The starting design is an antibody Fv set against a mostly helical face of an addiction module protein from Lysobacter. Every structure and outcome here comes from a predictive model, and none was measured at the bench.

Target: MSYFNTLPNAADPHLLTAIIRTAKEECEHATWEELEPVLAEAWEDLRGADEPSWDLVVDEIQQASLATARNEPN

Starting design: VH: QVQLVQSGAELKKPGASVKLSCKASGYTFTNDYISWVKQATGQGLEWIGEIFLRIDYAYYNEKFKGRATLTADKSTSTAYMELRSLRSEDSAVYFCARREIPETASIWGTGTTVTVSS VL: DIQMTQSPSSLSASVGDRVTITCKASDHLGNKLAWYQQKPGQAPRLLISGASDLHTGVPSRFSGSGTGKDYTLTISSLQPEDFATYYCQQTGQLPKTFGGGTKVEIK

Structure prediction before any mutation:
């Protein structure tokens, strides 16, 4: 088995979008510490076996959830 | 007491649509998954799909994708399944079931019978 | 899709018998497997989650075991109320597929 045969595929864009949307909405009223375990559990339950685990996407999700007005064009 | 109350039996003609309801009582409809399961008479269980209410995310068995739509109304604690373009093969009992995070599906509705005949 | 092959499809047993039902998955499940009991005219009832975790209120004569692709439900001493159909379900990948069922009948 080659190393490349064991690497996860890209994240499902539909699930990623739903998680980021939820994180943006809920971080207005909850800390990331409170929210992350719920999102992580949902991610692990809903992702495909070949798709990235939470540890591999959490920084991207957190960054995207904080980037609403500050980093978006327009 | 935690319960899932399902809507009453449906008699439909081929080509019609049906929208089944599944109302939760006795708990808050927030971190729940509501699963939908088909059982034709004398047959096994077939997973249709599931909706996670916290993130408003539905996902489906490919067999039903394009004909089934899962939705929910958090304000009434009610989940819905619409099945379109009904065929005689869609005659079955349809169950809803609740699971929360983690993966425990412990509460089931009593089922809604759908009969599709000409 | 993960195929779940459940065996046997039916069996006859007497009260007090030890009953063993198996499910074989076409891929590894990581213990994401549930067992359900269903009696005629009723909804399924959860017995076991996570391959081996007995659900609250389920009698201890029920047990689950297995890893990887091979999983087993055991009833250590069959009781009259245990005559039912049993289903496994994998919950590790989409779609969350059921096994074909095992009908346990009175001998």
């Amino acid at each position: 088995m080659s190393y490349f045969n064991t690497l996860p595929n890209a994240a499902d864009p539909h699930l990623l979008t739903a998680i980021i949307r939820t994180a943006k909405e809920e971080c207005e009223h909850a800390t990331w510490e409170e929210l992350e375990p719920v999102l992580a559990e949902a991610w692990e339950d809903l992702r495909g076996a070949d798709e990235p685990s939470w540890d591999l996407v959490v920084d991207e999700i957190q960054q995207a959830s904080l980037a609403t007005a500050r980093n978006e064009p327009n | 007491q935690v319960q899932l109350v399902q809507s009453g039996a449906e008699l439909k003609k081929p080509g019609a649509s049906v929208k089944l309801s599944c109302k939760a009582s006795g708990y808050t409809f927030t971190n729940d998954y509501i699963s939908w399961v088909k059982q034709a008479t004398g047959q096994g269980l077939e997973w249709i799909g599931e909706i996670f209410l916290r993130i408003d995310y539905a996902y489906y068995n490919e067999k039903f994708k394009g004909r089934a739509t899962l939705t929910a109304d958090k304000s009434t604690s009610t989940a819905y399944m619409e099945l379109r373009s009904l065929r005689s093969e869609d005659s079955a009992v349809y169950f809803c079931a609740r699971r929360e995070i983690p993966e425990t599906a412990s509460i089931w509705g009593t089922g809604t019978t759908v009969t599709v005949s000409s | 899709d993960i195929q779940m092959t459940q065996s046997p499809s039916s069996l006859s047993a007497s009260v007090g018998d030890r009953v063993t039902i198996t499910c074989k998955a076409s891929d590894h499940l990581g213990n994401k497997l549930a067992w359900y009991q269903q009696k005629p005219g009723q909804a399924p009832r959860l017995l076991i989650s996570g391959a081996s975790d007995l659900h609250t209120g389920v009698p201890s004569r029920f047990s689950g075991s297995g890893t990887g692709k091979d999983y087993t439900l055991t009833i250590s001493s069959l009781q009259p109320e245990d005559f039912a159909t049993y289903y496994c379900q994998q919950t590790g990948q989409l779609p969350k597929t059921f096994g074909g069922g095992t009908k346990v009948e009175i001998k």

Numbering runs sequentially along each chain. In CDR-H2, VH Phe52 rests on target Ala42 and Leu46, VH Ile55 on target Ile19 and Thr22, and VH Tyr57 on a patch around target Leu15, while VH Arg54 pairs with target Glu26. Target Asp45 takes salt bridges from VH Arg99 and VL Lys96 and a hydrogen bond from VH Tyr33.

The first variant swaps VH Tyr33 to Val, VL Leu94 to Tyr and VL Lys96 to Asn. The old tyrosine and lysine hold target Asp45, and the leucine grazes target Leu46. By the model, binding is about as likely as before. The Fv sits differently, with VL Tyr94 and Asn96 on target His14 and VH Val33 making no lasting contact. The new contacts may offset those lost, and the start remains the working design.

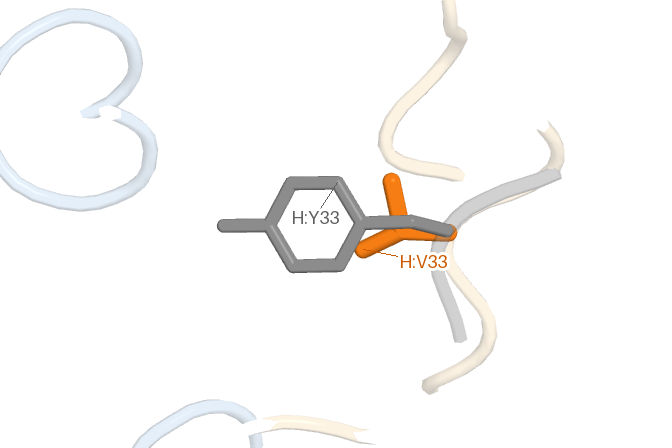
VH Tyr33 to Val, with the old binder laid onto the new pose; close-ups show old side chains in gray, new ones in orange and target residues in blue, though none is near enough here. Only one of the repeated predictions is pictured each time, with dashes for its possible hydrogen bonds; the text counts only contacts that most of the models share.

Next come VL Gly30 to Asp, at a position off the interface, and VL Leu94 to Arg, where leucine brushes target Leu46. The model finds this variant more likely to bind, and it becomes the working design. VL Arg94 forms a salt bridge with target Asp45 and hydrogen-bonds to its backbone, although VH Tyr59 leaves target Leu46. VL Asp30 finds no partner, so the added positive charge is the likelier cause, though the swaps are not separated.

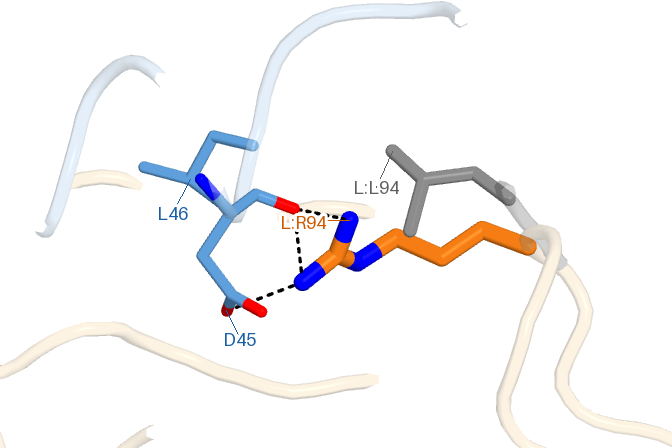
VL Leu94 to Arg, beside target Asp45 and Leu46.

VH Asn31 to Val, Arg54 to Leu and Ile55 to Tyr go in together. The asparagine hydrogen-bonds to target Glu41, the arginine meets target Glu26 and Val38, and the isoleucine lies on target Ile19 and Thr22. Predicted binding becomes far less likely, and the swaps are dropped. There is no reliable pose to inspect; lost polar bonds and crowding by the tyrosine are both plausible.

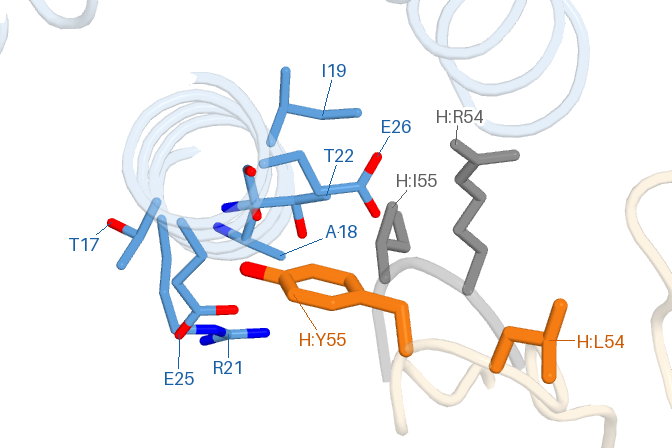
VH Ile55 to Tyr and Arg54 to Leu, laid onto the earlier pose near target Ile19, Thr22 and Glu26.

Another variant makes VH Arg54 to Tyr and Ile55 to Gln, changing the residues that face target Glu26 and Ile19. It is much less likely to bind, by the model, and is set aside. Its placement is uncertain. Polar glutamine may suit the hydrophobic spot poorly, but the salt bridge disappears at the same time.

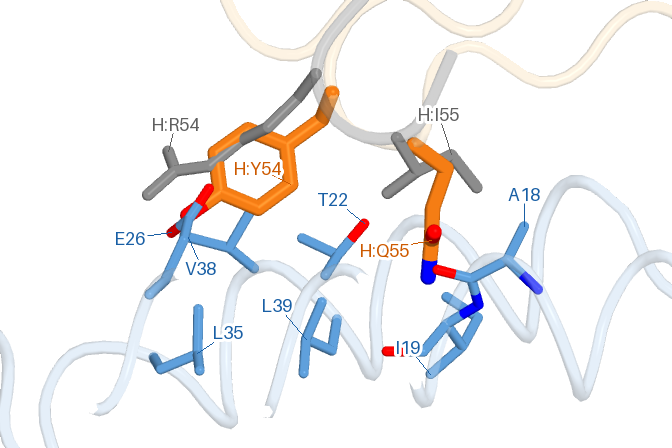
VH Ile55 to Gln and Arg54 to Tyr, laid onto the earlier pose near target Ile19, Thr22, Glu26 and Val38.

VH Tyr33 to Gly removes a side chain that hydrogen-bonds to target Asp45 and leans on target Leu46. The modelled chance of binding falls sharply, so tyrosine stays. No trustworthy pose emerges. Glycine probably leaves a gap and may loosen the backbone.

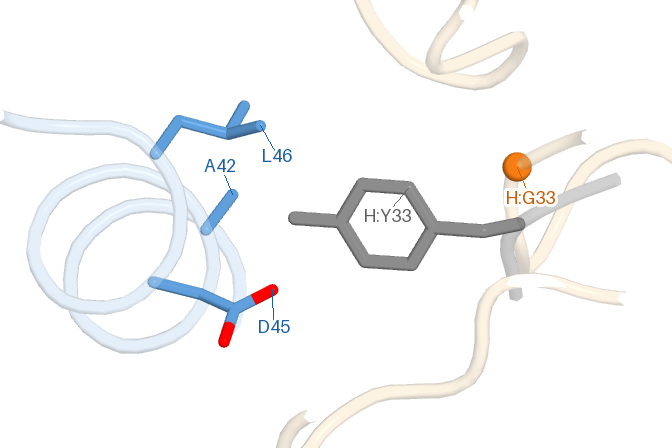
VH Tyr33 to Gly, with target Ala42, Asp45 and Leu46.

The next variant combines VH Tyr33 to Leu, Arg54 to Gln and Arg99 to His. VH Tyr33 and Arg99 both engage target Asp45, and VH Arg54 engages target Glu26. The model rates it far less likely to bind and cannot place it with confidence, so it is not kept. Giving up salt bridges to both acids may be too costly, but no single swap can be blamed.

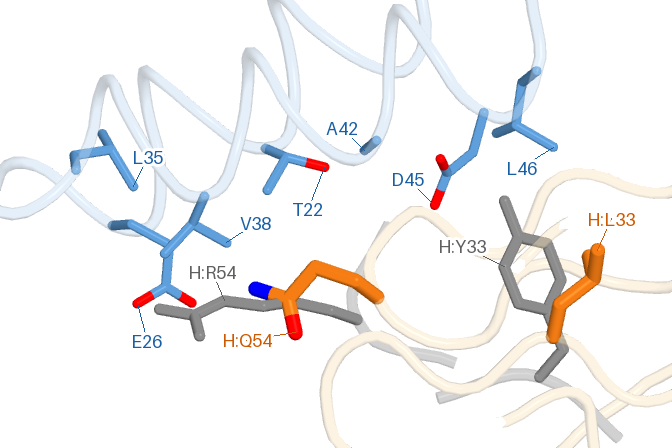
VH Arg54 to Gln and Tyr33 to Leu, with target Glu26, Val38, Asp45 and Leu46.

In CDR-H3, VH Pro102 to Asn changes a residue with no regular hold on the target. Binding is more likely, by the model, and the swap joins the working design. The asparagine only skims target Asp45, which hardly explains the gain. Removing proline frees the backbone and adds an amide hydrogen, which may help the loop settle.

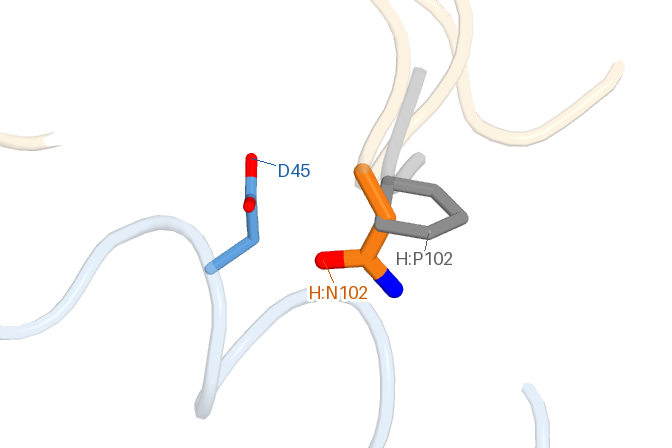
VH Pro102 to Asn, near target Asp45.

VH Asn31 to Ile is paired with VH Asp56 to Ile. The asparagine hydrogen-bonds to target Glu41, while the aspartate just reaches target Arg21. This pair is predicted to be far less likely to bind and is discarded. VH Ile31 lies against target Val38 and Glu41 without the hydrogen bond, and VH Ile56 stays peripheral. Nonpolar contact seems a poor substitute for that bond, though losing the charge near target Arg21 could also matter.

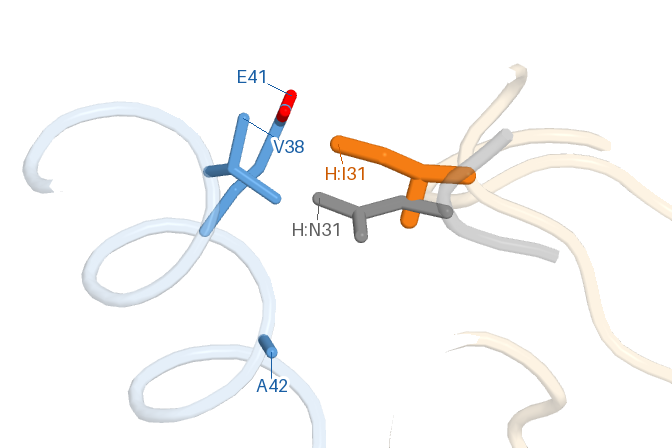
VH Asn31 to Ile, with target Val38, Glu41 and Ala42.

VH Phe52 to Leu, Arg54 to Phe and Ile101 to Pro follow. The old phenylalanine covers target Ala42 and Leu46, the arginine meets target Glu26 and Val38, and the isoleucine touches target Glu41, Ala42 and Asp45. The model judges the result more likely to bind, and all three carry forward. VH Phe54 spreads over target Thr22, Glu26, Leu35 and Val38, while framework VH Lys74 takes over the salt bridge to target Glu26. VH Leu52 keeps target Ala42, which VH Asn31 now also touches, and VH Pro101 keeps target Glu41. A ring plausibly suits this largely nonpolar patch when the acid has another partner, but the credit belongs to the set.

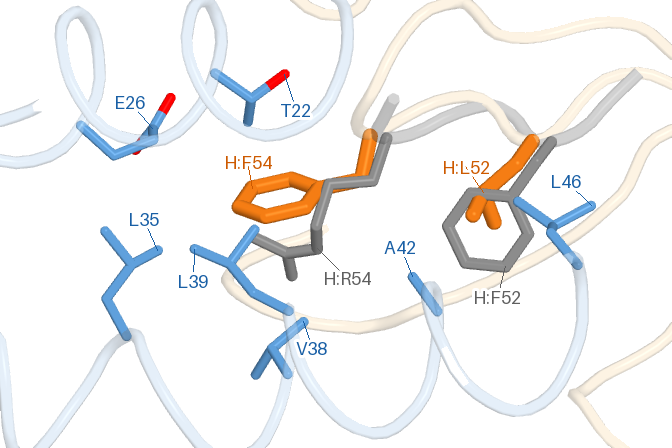
VH Arg54 to Phe and Phe52 to Leu, with target Thr22, Glu26, Leu35, Val38 and Ala42.

VH Tyr57 to Thr comes with VH Pro101 to Asp. The tyrosine hydrogen-bonds to target Asp12 and covers target His14, Leu15, Ala18 and Leu46; the proline rests on target Glu41. Binding looks much less likely to the model, and the working design stands. No dependable pose results. Threonine is probably too short to span the patch, and aspartate may be repelled by target Glu41.

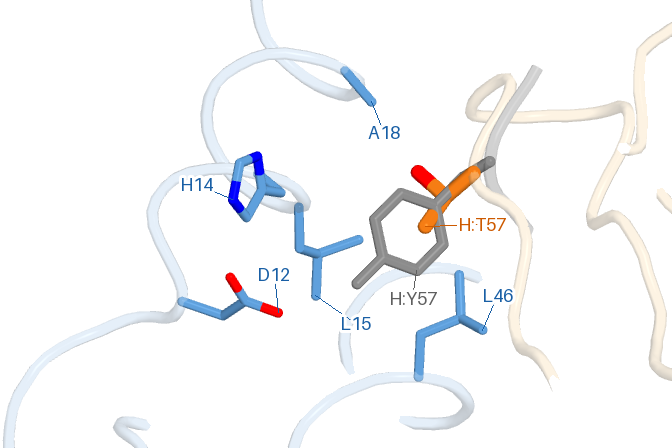
VH Tyr57 to Thr, laid onto the earlier pose by target Asp12, His14, Leu15, Ala18 and Leu46.

VH Asn31 to Thr and Asp56 to Phe are tried together. The asparagine now hydrogen-bonds to both target Glu41 and the backbone of target Val38, while the aspartate grazes target Arg21. By the model, the variant is far less likely to bind, so neither swap stays. The pose shifts, and both new residues make only glancing contact. Threonine may lack the reach for asparagine's bonds, although VH position 56 has again changed alongside it.

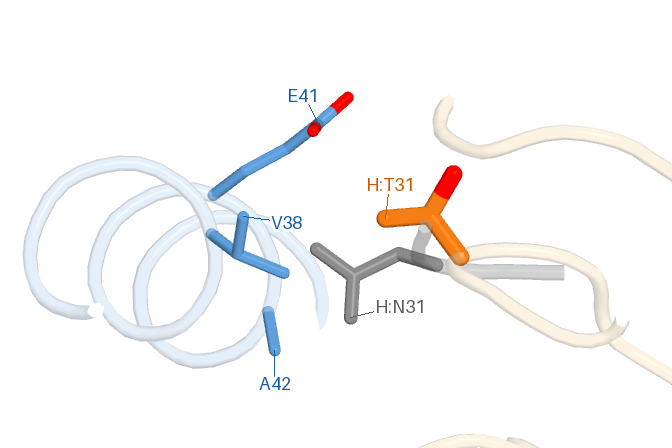
VH Asn31 to Thr, with target Val38, Glu41 and Ala42.

On its own, VH Ile55 to Arg replaces a residue nestled against target Ala18, Ile19 and Thr22, with a backbone hydrogen bond to target Arg21. The predicted likelihood of binding drops steeply, and isoleucine is retained. The model settles on no clear pose. A long, charged side chain probably fits badly in this compact nonpolar site, especially beside target Arg21.

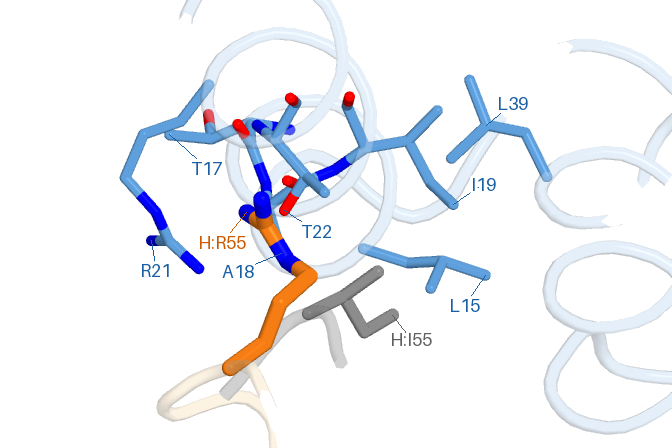
VH Ile55 to Arg, laid onto the earlier pose among target Ala18, Ile19, Arg21 and Thr22.

VH Phe29 to Trp enlarges a ring that touches target Glu26, Ala30 and Leu35. The model sees binding as about equally likely, and the working design is unchanged. Tryptophan meets the same residues, so its extra bulk apparently adds little.

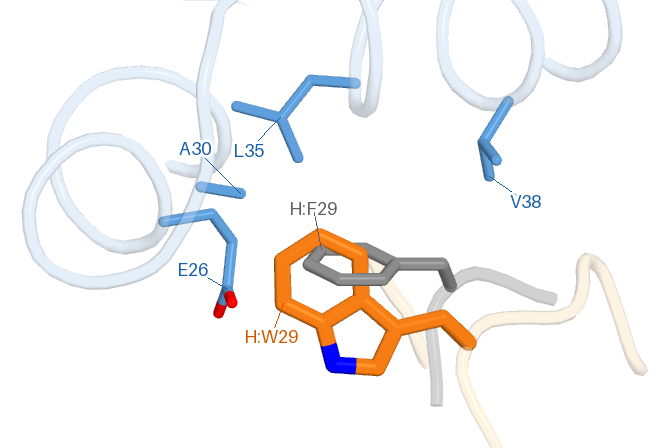
VH Phe29 to Trp, with target Glu26, Ala30 and Leu35.

VH Phe29 to Ser removes that same ring, while VH Tyr33 to Ile changes a partner of target Asp45 and Leu46. This variant is more likely to bind, by the model, and becomes the working design. VH Ser29 has no lasting contact, and VH Ile33 only brushes target Asp45. Elsewhere VH Thr30 gains target Val38 and VH Leu52 gains target Leu46, but VH Asn31 loses target Ala42 and VH Glu50 comes near the like-charged target Asp45. These contacts do not clearly explain the gain; smaller side chains may let their neighbors seat better.

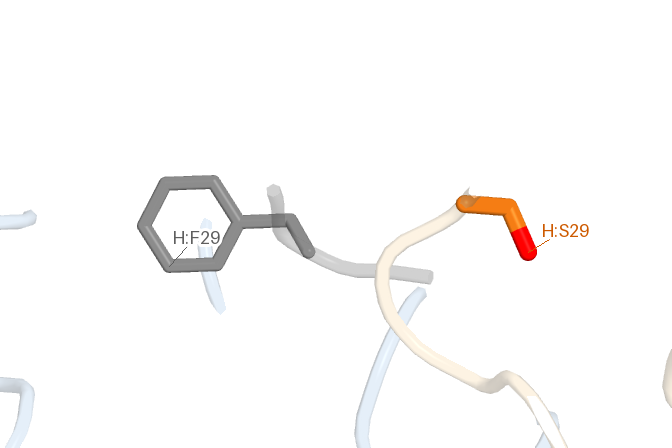
VH Phe29 to Ser, with the old binder laid onto the new pose and no target residue close enough to draw.

Another variant carries VH Thr30 to Arg, VH Ser106 to Asp and VL Asp53 to Thr. Of the old residues, only the threonine steadily touches the target, at Val38. The modelled chance of binding hardly moves, and the swaps are left out. VH Arg30 still rests on target Val38 and the other two remain off the interface, consistent with little change.

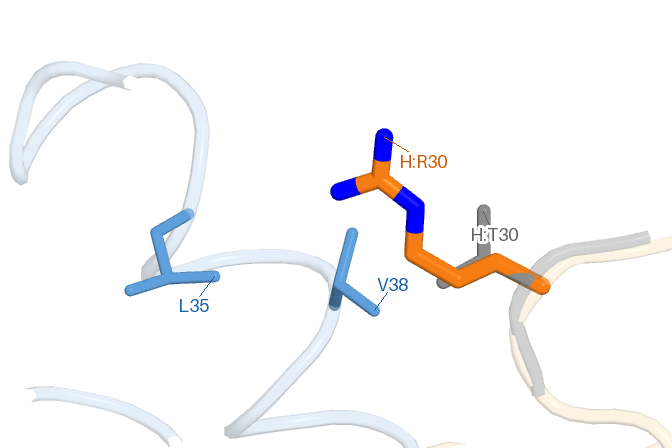
VH Thr30 to Arg, near target Leu35 and Val38.

VH Phe54 to Met is combined with VH Asn102 to His. The ring spans target Thr22, Glu26, Leu35 and Val38, and the asparagine now makes a backbone hydrogen bond to target Asp45. The model finds binding far less likely, and both swaps are dropped. VH Met54 misses target Leu35, whereas VH His102 keeps the backbone bond and adds contact with target Glu44 and Asp45. Losing the rigid ring is a plausible cause, though histidine may contribute.

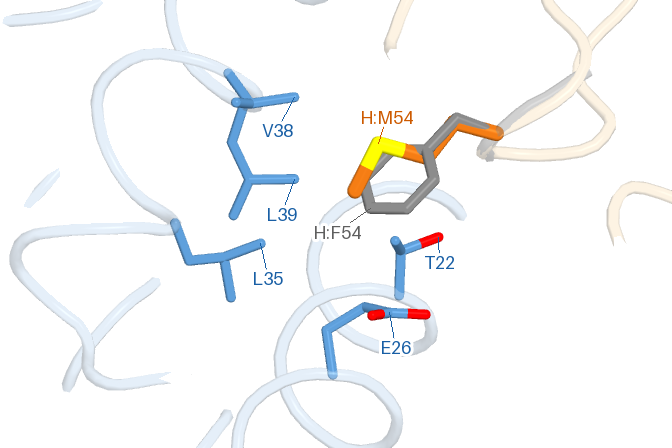
VH Phe54 to Met, with target Thr22, Glu26, Leu35 and Val38.

The best design overall carries VH Phe29 to Ser, Tyr33 to Ile, Phe52 to Leu, Arg54 to Phe, Ile101 to Pro and Pro102 to Asn, with VL Gly30 to Asp and Leu94 to Arg. By the model, it is far more likely to bind than the start, and its interface is predicted with confidence.

Final design: VH: QVQLVQSGAELKKPGASVKLSCKASGYTSTNDIISWVKQATGQGLEWIGEILLFIDYAYYNEKFKGRATLTADKSTSTAYMELRSLRSEDSAVYFCARREPNETASIWGTGTTVTVSS VL: DIQMTQSPSSLSASVGDRVTITCKASDHLDNKLAWYQQKPGQAPRLLISGASDLHTGVPSRFSGSGTGKDYTLTISSLQPEDFATYYCQQTGQRPKTFGGGTKVEIK

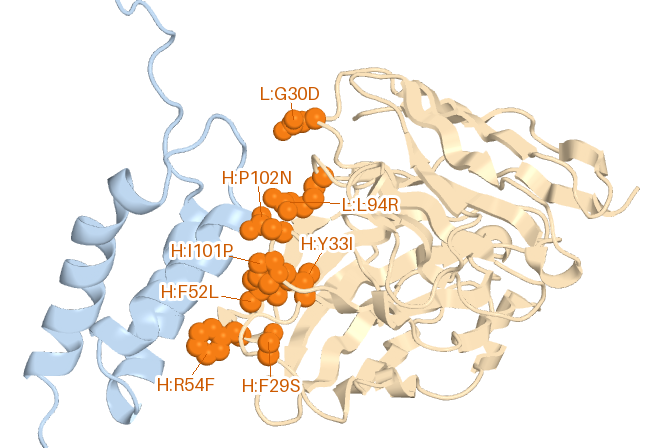
The whole final complex, with the target in pale blue, the binder in pale orange and side chains that differ from the start as orange spheres.

The predictions favor a hydrophobic CDR-H2 laid across the target's helices. That means leucine at VH 52 over target Ala42 and Leu46, phenylalanine at VH 54 reaching target Leu35 and Val38, isoleucine at VH 55 against target Ile19 and Thr22, and tyrosine at VH 57 spanning the patch between target Asp12 and Leu46. They also favor polar or positive partners for the surrounding acids: VH Asn31 for target Glu41, VH Lys74 for target Glu25 and Glu26, and VH Arg99, the backbone of VH Asn102 and VL Arg94 around target Asp45. Rings at VH 29 and 33 appear dispensable in this setting.

The clearest things to avoid are arginine at VH 55 and glycine at VH 33, each tested alone, and proline fares worse than asparagine at VH 102. Combined swaps argue, less directly, against replacing VH Asn31 or Asp56, shortening VH Tyr57, or placing an acid at VH 101 beside target Glu41.